Engineer: The binder covers a mostly helical face of a protein-tyrosine-phosphatase from Nitrospirota, along with a nearby strand and loop. The binder is a nanobody, and both chains are numbered sequentially, without antibody conventions.

Target: MSNSKTSCLSMQDLSIEKKTKILTVCTGNICRSPMAEGILRMIFQAHPSIVVSSAGTHALEGNPATEFSVLASMEKGIDITGHRARPLDGALIRSSSIILCMEPAHVEWLISLESSVYERVYNLADFSETTGSKRKIADPYGCSLREYRLCFAEINKCIHNFIVVGREKNLL

Starting nanobody: QVQLQESGGGLVQAGGSLRLSCAASGSIFSDAFMGWYRQAPGKQREFVAISFEEVNIAAGSVKGRFTISRDNAKNTVYLQMNSLEPEDTAVYYCNVRDKYVKYWGQGTQVTVSA

Predicted starting complex, target first:
Amino acid sequence: MSNSKTSCLSMQDLSIEKKTKILTVCTGNICRSPMAEGILRMIFQAHPSIVVSSAGTHALEGNPATEFSVLASMEKGIDITGHRARPLDGALIRSSSIILCMEPAHVEWLISLESSVYERVYNLADFSETTGSKRKIADPYGCSLREYRLCFAEINKCIHNFIVVGREKNLL
Amino acid sequence: QVQLQESGGGLVQAGGSLRLSCAASGSIFSDAFMGWYRQAPGKQREFVAISFEEVNIAAGSVKGRFTISRDNAKNTVYLQMNSLEPEDTAVYYCNVRDKYVKYWGQGTQVTVSA
Repeated sequence: MSNSKTSCLSMQDLSIEKKTKILTVCTGNICRSPMAEGILRMIFQAHPSIVVSSAGTHALEGNPATEFSVLASMEKGIDITGHRARPLDGALIRSSSIILCMEPAHVEWLISLESSVYERVYNLADFSETTGSKRKIADPYGCSLREYRLCFAEINKCIHNFIVVGREKNLL
Repeated sequence: QVQLQESGGGLVQAGGSLRLSCAASGSIFSDAFMGWYRQAPGKQREFVAISFEEVNIAAGSVKGRFTISRDNAKNTVYLQMNSLEPEDTAVYYCNVRDKYVKYWGQGTQVTVSA
């Protein structure tokens, strides 16, 4: 007896599965946070319990990553051509396990919007001794490809240090 | 190495006020998170208030009654507690997060009698 009206119970079972959601945040979600998302996705590609996404504090929904962000990423084997910008909202913030921002101003924005998440929000630059001294990963928008490459390298260094610290403190 | 010292707790009648202080030794914290948690007997430690840069936020349960403020010259954060209720009775803990490193004070008892 075939019953095509049987509900899809596997979809309900999948909704119960717990995941670690990492959100990267910058202003426009077209330069820094898409590159950070790409790096994290590559690192965690074999870890289905870790989900990575990005958003912007002032993103125009649907915008692609900038050409130089795509090029700098692709030079390191990271494909972000499918990225589309999205605005940050309260629901996205609250559902995230860890939020990585590019500068203190992004952290302030998030805490002002959703104060309950302050324990989960970090400034990515703080995970590098060199980048941490200037307290931000500078926005390369409007600059040369050289500046995008430097930005990518800074993000990559900070992310790898974040992973080390995150394992030590049971965040990951 | 940062050490935290809370003061200003005590016994107060309902409707009264207290001002808690937390002095940090050994560093400047203009860009660190400084704040307060509390723990009532038999309950989990809960967020009370946080100060970070230009942002000062109190938990919804104490909003309008408690105000956090900060004096970076003295490396000190304050919690002004007004209109105290018996449900505010708890040990109040100072918390500092400098980048990703957290520090906790020893706690100060606040007891609000009916």

How does it sit at the outset?

Analyst: All the structures and binding effects here are computational predictions, not measurements. The nanobody's CDR2 lies along the target helix bearing Val107, Glu108 and Ile111. Residues from all three CDRs and the framework surround the target's Tyr118, and CDR3 reaches on to Tyr122, Phe127 and Val165. Mutations always refer to the nanobody.

Engineer: What does Lys102→Arg do in CDR3?

Analyst: Predicted binding is about the same. Lysine forms a salt bridge with the target's Glu119, and arginine makes the same pairing, so the two positive side chains appear interchangeable here. The starting design stays.

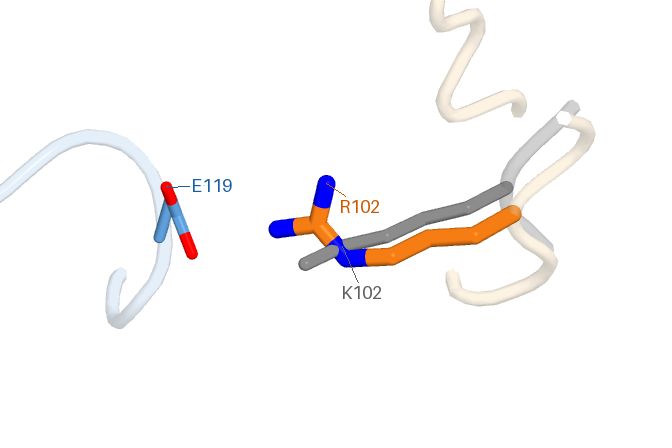
Lys102→Arg beside the target's Glu119, with the old side chain gray, the new one orange and target residues blue. These views use one predicted model apiece and draw its polar contacts as dashes; the text counts only contacts that most of the models share.

Engineer: And Ile50→Tyr + Arg97→Leu + Tyr100→Phe?

Analyst: That candidate ranks far worse and cannot be placed reliably on the target. Originally, Ile50 in CDR2 rests against the target's Tyr118. In CDR3, Arg97 hydrogen-bonds to the backbone of Tyr118 and Val121, while Tyr100 lies against Tyr122, Phe127 and Val165. Leucine's side chain cannot make those hydrogen bonds, but any of the mutations could contribute.

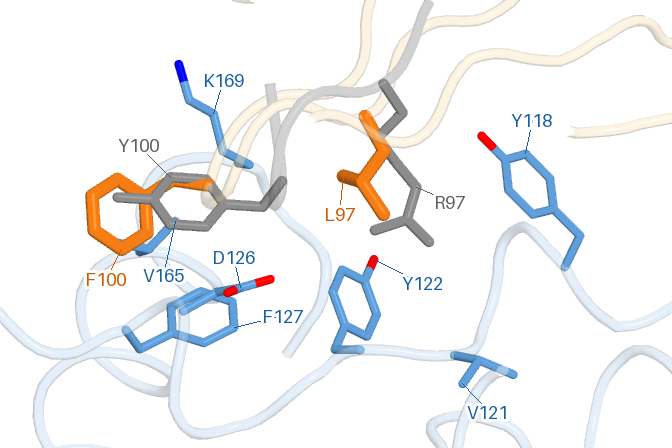
Tyr100→Phe and Arg97→Leu, with target residues including Tyr118, Val121, Tyr122 and Phe127.

Engineer: How about Phe33→Leu alone, in CDR1?

Analyst: It is expected to be a weaker binder. The phenylalanine ring contacts the target's Ile111 and Tyr118, and leucine may fit less well in these surroundings. The predicted placement is too uncertain to show what leucine does instead.

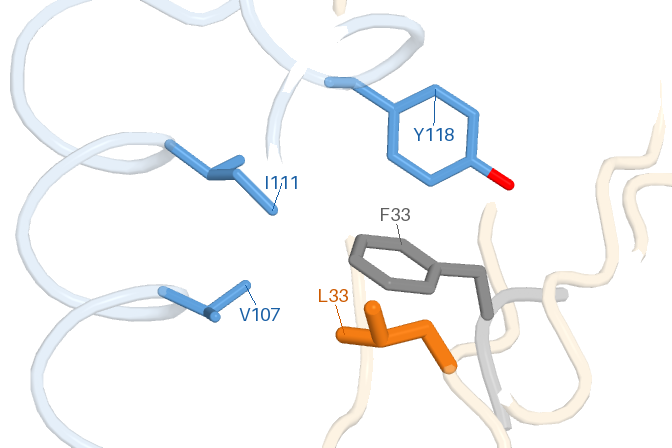
Phe33→Leu near the target's Val107, Ile111 and Tyr118.

Engineer: What happens with Ile57→Asn in CDR2?

Analyst: Predicted binding is stronger, making this the best design so far. Isoleucine lies against the target's Ile111 and Ser115, whereas asparagine hydrogen-bonds to Ser115. An amide probably suits this polar part of the surface better than a hydrocarbon does.

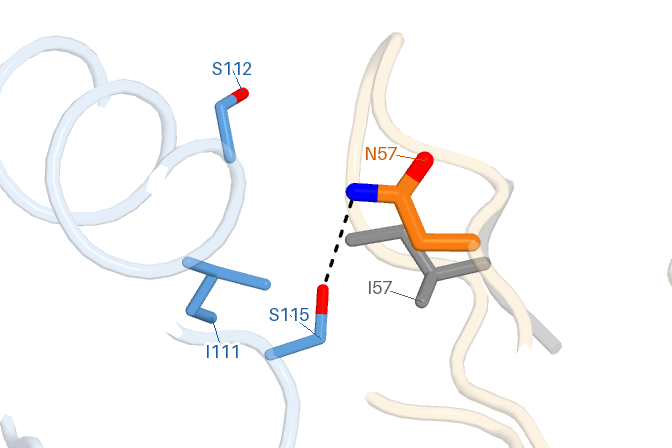
Ile57→Asn with the target's Ile111, Ser112 and Ser115.

Engineer: With Asn57 in place, what about Glu54→Arg, also in CDR2?

Analyst: It ranks better and becomes the best design so far. Glu54 only grazes the target's Glu108, which carries the same negative charge. Arg54 forms a salt bridge with it and adds a hydrogen bond through its own backbone. Turning a possible repulsion into an attraction is a likely explanation. The loop also gains contact with the target's Pro104, and Asn57 bonds to the backbone of Ser112.

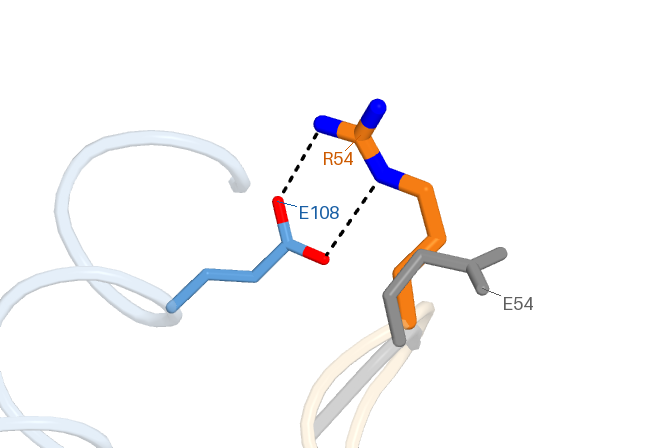
Glu54→Arg beside the target's Glu108.

Engineer: What comes of adding Phe33→Gly + Phe52→Tyr + Glu53→Leu?

Analyst: This is expected to be a stronger binder, and all three mutations carry forward into the best design so far. Gly33 gives up nearly all of phenylalanine's contact. In CDR2, Tyr52 keeps the old ring's hold on the target's Pro104, Val107, Glu108 and Ile111 and also reaches Tyr118. Leu53 loses a salt bridge to Arg135, but removes a negative charge beside Glu108.

The target's Tyr118 changes partners, leaving framework residues Tyr37 and Phe47 and engaging Arg97 more closely. Glycine may make room for that rearrangement, though no single mutation can take the credit. Evidently a ring at position 33 is dispensable in this combination, despite the leucine result.

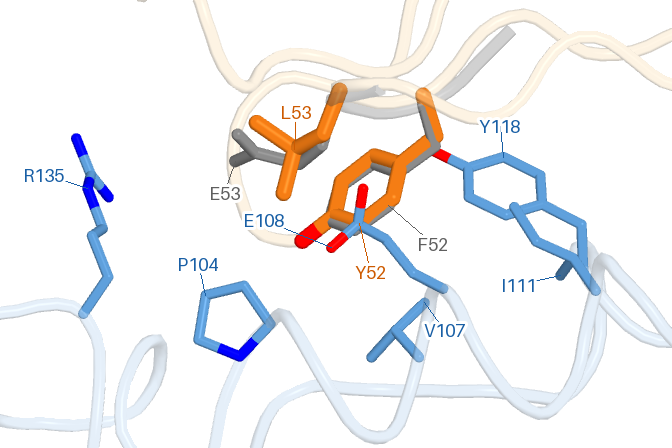
Phe52→Tyr and Glu53→Leu, with target residues including Glu108, Ile111, Tyr118 and Arg135.

Engineer: From there, how does Gly33→Arg + Tyr52→Glu + Val55→Ile fare?

Analyst: Predicted binding is much weaker. Arg33 gains hydrogen bonds to the backbone of the target's Tyr118 and Val121, but Glu52 hardly reaches the patch tyrosine covers. Ile55 keeps valine's contact with Glu108 without the one to Ile111, and both Arg54 and Asn57 lose hydrogen bonds. The new bonds apparently cannot make up for a loosened CDR2.

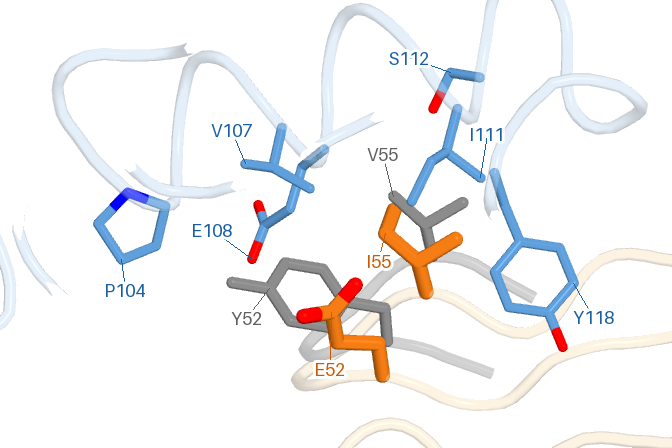
Tyr52→Glu and Val55→Ile, with target residues including Val107, Glu108, Ile111 and Tyr118.

Engineer: What if the best design so far takes Ile50→Val?

Analyst: It ranks about the same and is not kept. The shorter valine still touches the target's Tyr118 but no longer Ile111. Small losses and gains around Tyr118, including a new backbone hydrogen bond from Gly33, may cancel out.

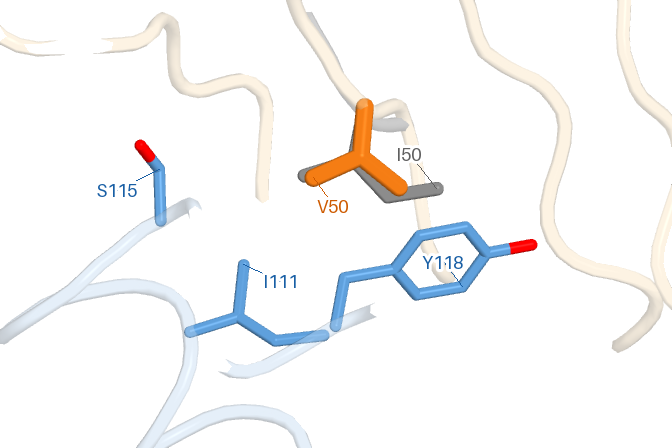
Ile50→Val with the target's Ile111, Ser115 and Tyr118.

Engineer: And Tyr100→Met?

Analyst: Predicted binding is essentially unchanged, so tyrosine stays. Methionine keeps contact with the target's Tyr122, Phe127 and Val165, leaves Asp126, and extends to Phe162, Gly166, Lys169 and Leu171. A flexible nonpolar chain seems to suit this patch, but touching more of it brings no evident benefit.

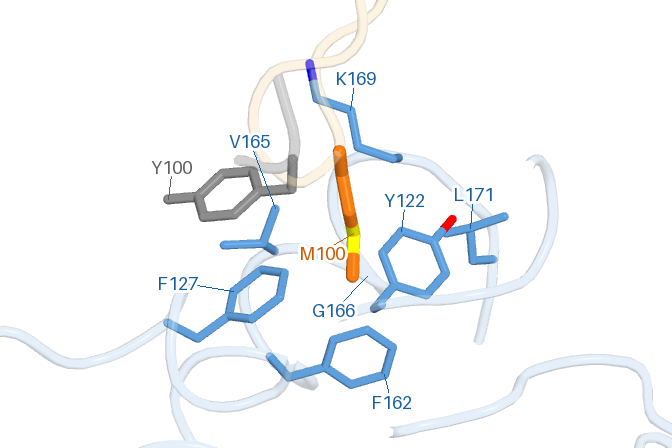
Tyr100→Met among target residues including Tyr122, Phe127, Phe162 and Val165.

Engineer: What does Phe29→Tyr do in CDR1?

Analyst: The ranking hardly moves. Neither ring has a lasting contact with the target, so the added hydroxyl has no obvious partner there. Phe29 remains.

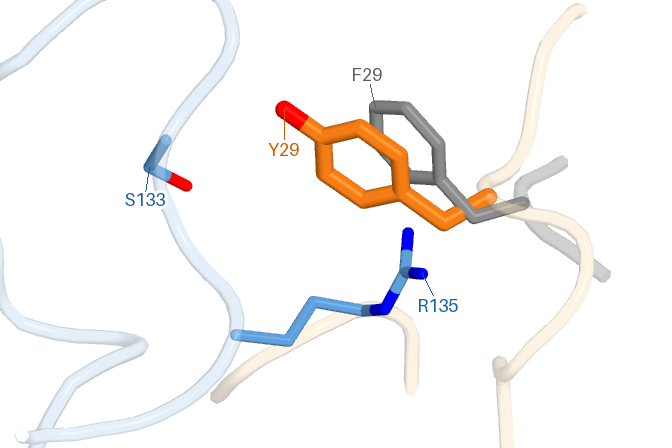
Phe29→Tyr, shown with the target's Ser133 and Arg135.

Engineer: What about Tyr52→Glu by itself?

Analyst: The candidate is expected to be a weaker binder. Glutamate hydrogen-bonds to the target's Tyr118, but gives up tyrosine's contacts with Pro104, Val107, Glu108 and Ile111, even though neighboring CDR2 residues pick up some of them. With only this position changed, the inference is firmer: a broad ring suits this largely nonpolar patch better than a negative charge near Glu108.

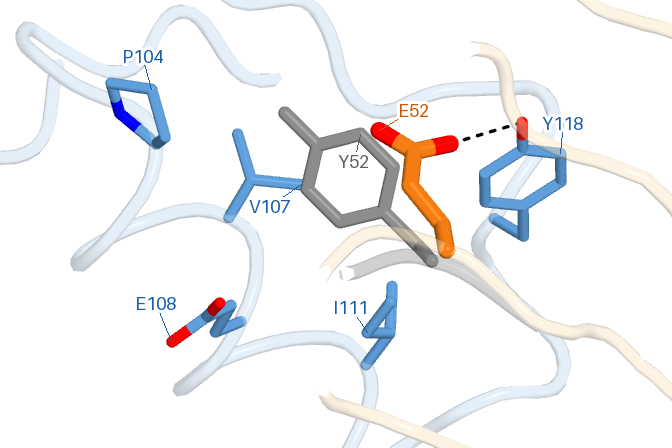
Tyr52→Glu with the target's Pro104, Val107, Glu108, Ile111 and Tyr118.

Engineer: How does Tyr52→Lys + Lys99→Ile + Lys102→Asn compare with the best design so far?

Analyst: It ranks worse. Of tyrosine's partners on the target, Lys52 retains only Ile111. In CDR3, Ile99 leaves lysine's place by Asp126 and the like-charged Arg135 for the nonpolar patch around Phe127, while Asn102 loses an already faint contact. The binder's Asp31 also loses its salt bridge to Arg135. Removing the ring at 52 is a plausible cause, though it is not isolated here.

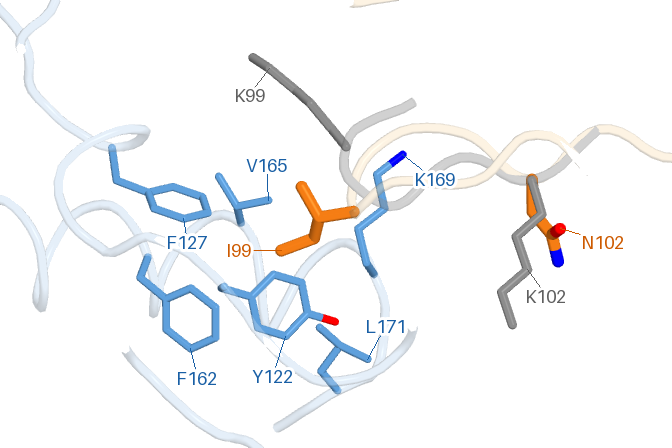
Lys99→Ile and Lys102→Asn near the target's Tyr122, Phe127 and Val165, with the old binder laid onto the new pose.

Engineer: And Arg97→Val + Lys99→His + Tyr100→Ile, all in CDR3?

Analyst: Predicted binding is weaker. Val97 still touches the target's Tyr118 but makes none of arginine's hydrogen bonds. His99 gains a hydrogen bond to Arg135, while Ile100 keeps Asp126 and Phe127 and lets go of Tyr122 and Val165. Either the missing bonds or the reduced coverage could outweigh histidine's gain.

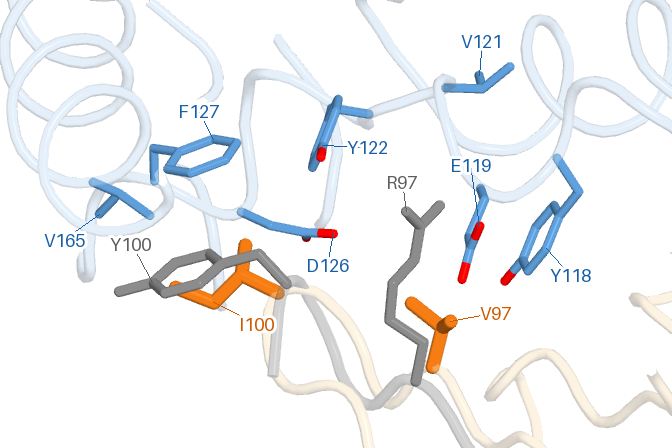
Tyr100→Ile and Arg97→Val, with target residues including Tyr118, Val121, Tyr122 and Phe127.

Engineer: What does Lys102→Asn do on its own?

Analyst: It ranks about level with the best design so far, which stays. In this design, Lys102 only brushes the target's Glu119 and Tyr122, so little is lost when asparagine makes no steady contact. That suggests the earlier candidate containing Asn102 suffered mainly from its other mutations.

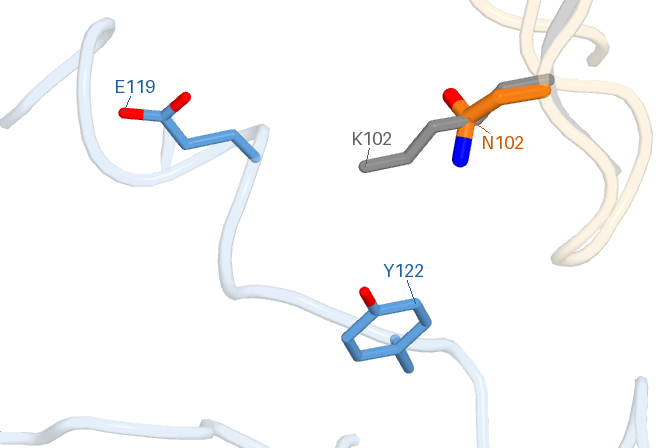
Lys102→Asn with the target's Glu119 and Tyr122.

Engineer: How about Gly33→Glu + Tyr52→Lys + Val55→Leu?

Analyst: It is expected to be a much weaker binder, and no dependable binding arrangement emerges. Charges replace the glycine near the target's Tyr118 and the ring covering Val107 and Ile111, while a larger side chain replaces the valine against Glu108 and Ile111. Charged groups may fit poorly there, but the individual effects cannot be separated.

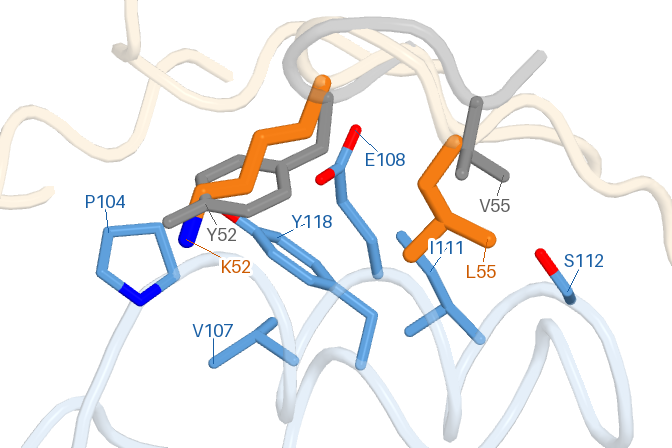
Tyr52→Lys and Val55→Leu near the target's Val107, Glu108 and Ile111, with the variant laid onto the earlier design's pose.

Engineer: What is the effect of Tyr100→Leu?

Analyst: There is no clear change in predicted binding, and it is not kept. Leucine holds on to the target's Phe127 and Val165 while dropping Tyr122 and Asp126. Taken with methionine, this suggests nonpolar contact is enough here, without a ring or hydroxyl.

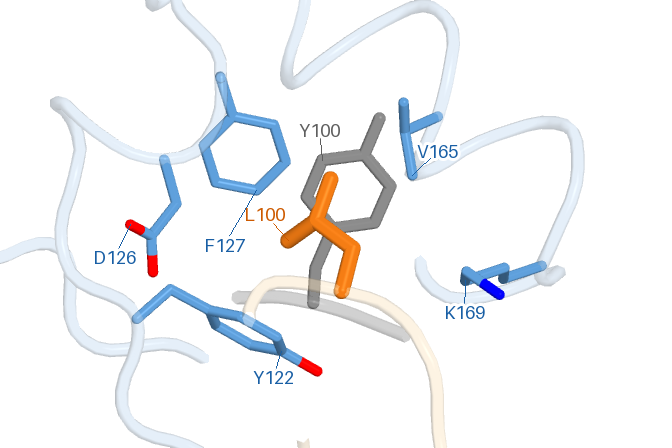
Tyr100→Leu with target residues including Tyr122, Asp126, Phe127 and Val165.

Engineer: And Phe29→Trp?

Analyst: That candidate ranks much the same, so phenylalanine stays. Even the larger tryptophan finds no consistent partner on the target, which fits a position outside the interface.

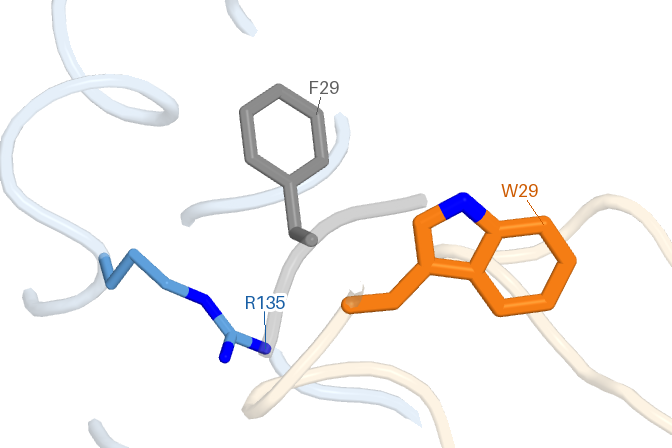
Phe29→Trp, shown with the target's Arg135.

Engineer: What happens with Val55→Ile + Asn57→Ala + Arg97→Leu?

Analyst: Predicted binding is far weaker. Ile55 adds a contact with the target's Ser112, but Ala57 loses asparagine's hydrogen bonds to the backbone of Ile111 and Ser112. Leu97 touches Tyr118 without arginine's bonds to it and Val121, and the binder's Ala58 loses its backbone bond to Ser115. Stripping polar anchors from two loops probably matters, though their shares are unknown.

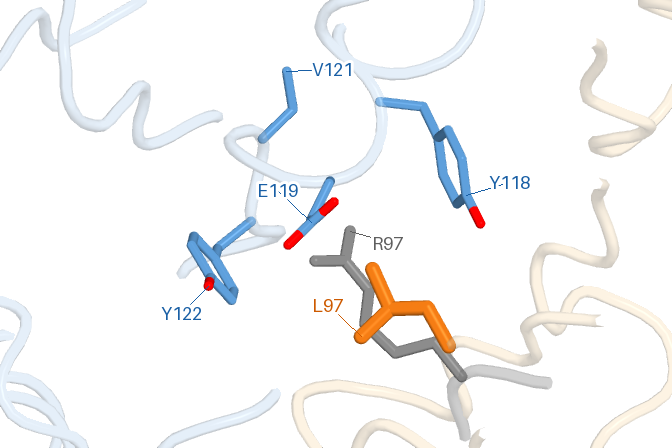
Arg97→Leu with the target's Tyr118, Glu119, Val121 and Tyr122.

Engineer: Which design comes out best overall?

Analyst: The one carrying Phe33→Gly + Phe52→Tyr + Glu53→Leu + Glu54→Arg + Ile57→Asn. It ranks far better than the start, and its interface is predicted with confidence.

Final nanobody: QVQLQESGGGLVQAGGSLRLSCAASGSIFSDAGMGWYRQAPGKQREFVAISYLRVNNAAGSVKGRFTISRDNAKNTVYLQMNSLEPEDTAVYYCNVRDKYVKYWGQGTQVTVSA

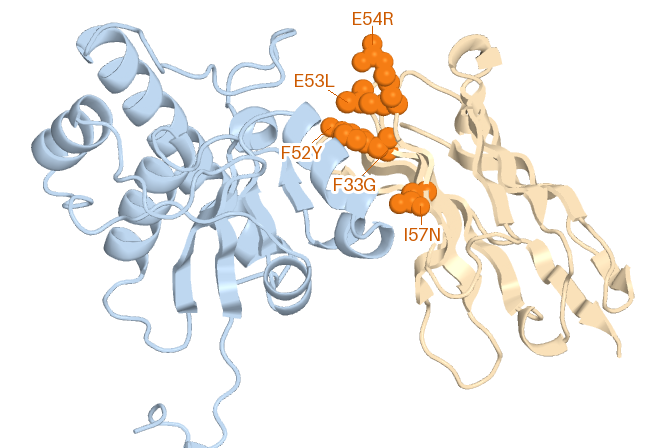
The whole final complex, with the target pale blue, the binder pale orange and side chains that differ from the start as orange spheres.

Engineer: So what does this target want from a binder?

Analyst: The predictions favor a CDR2 closely matched to the target's helical face. That means tyrosine at 52 across Pro104, Val107, Ile111 and Tyr118, with nonpolar side chains at 50 and 55 alongside. Asparagine at 57 offers hydrogen bonds along the stretch from Ile111 to Ser115. Near the target's Glu108, arginine at 54 is preferred to glutamate, although only its backbone bond persists in the final model. Gly33 and Leu53 are supported only as a package with Tyr52.

In CDR3, they favor keeping Arg97, which bonds to the backbone of the target's Tyr118 and Val121. Every candidate replacing it ranks worse, though each has other mutations too. Position 100 accepts tyrosine, methionine or leucine against Phe127 and Val165, and the substitutions at 29 and 102 make little difference on their own.

The predictions argue against a charge at 52, an acid at 54, and trading the hydrogen bonds of 57 and 97 for nonpolar contact.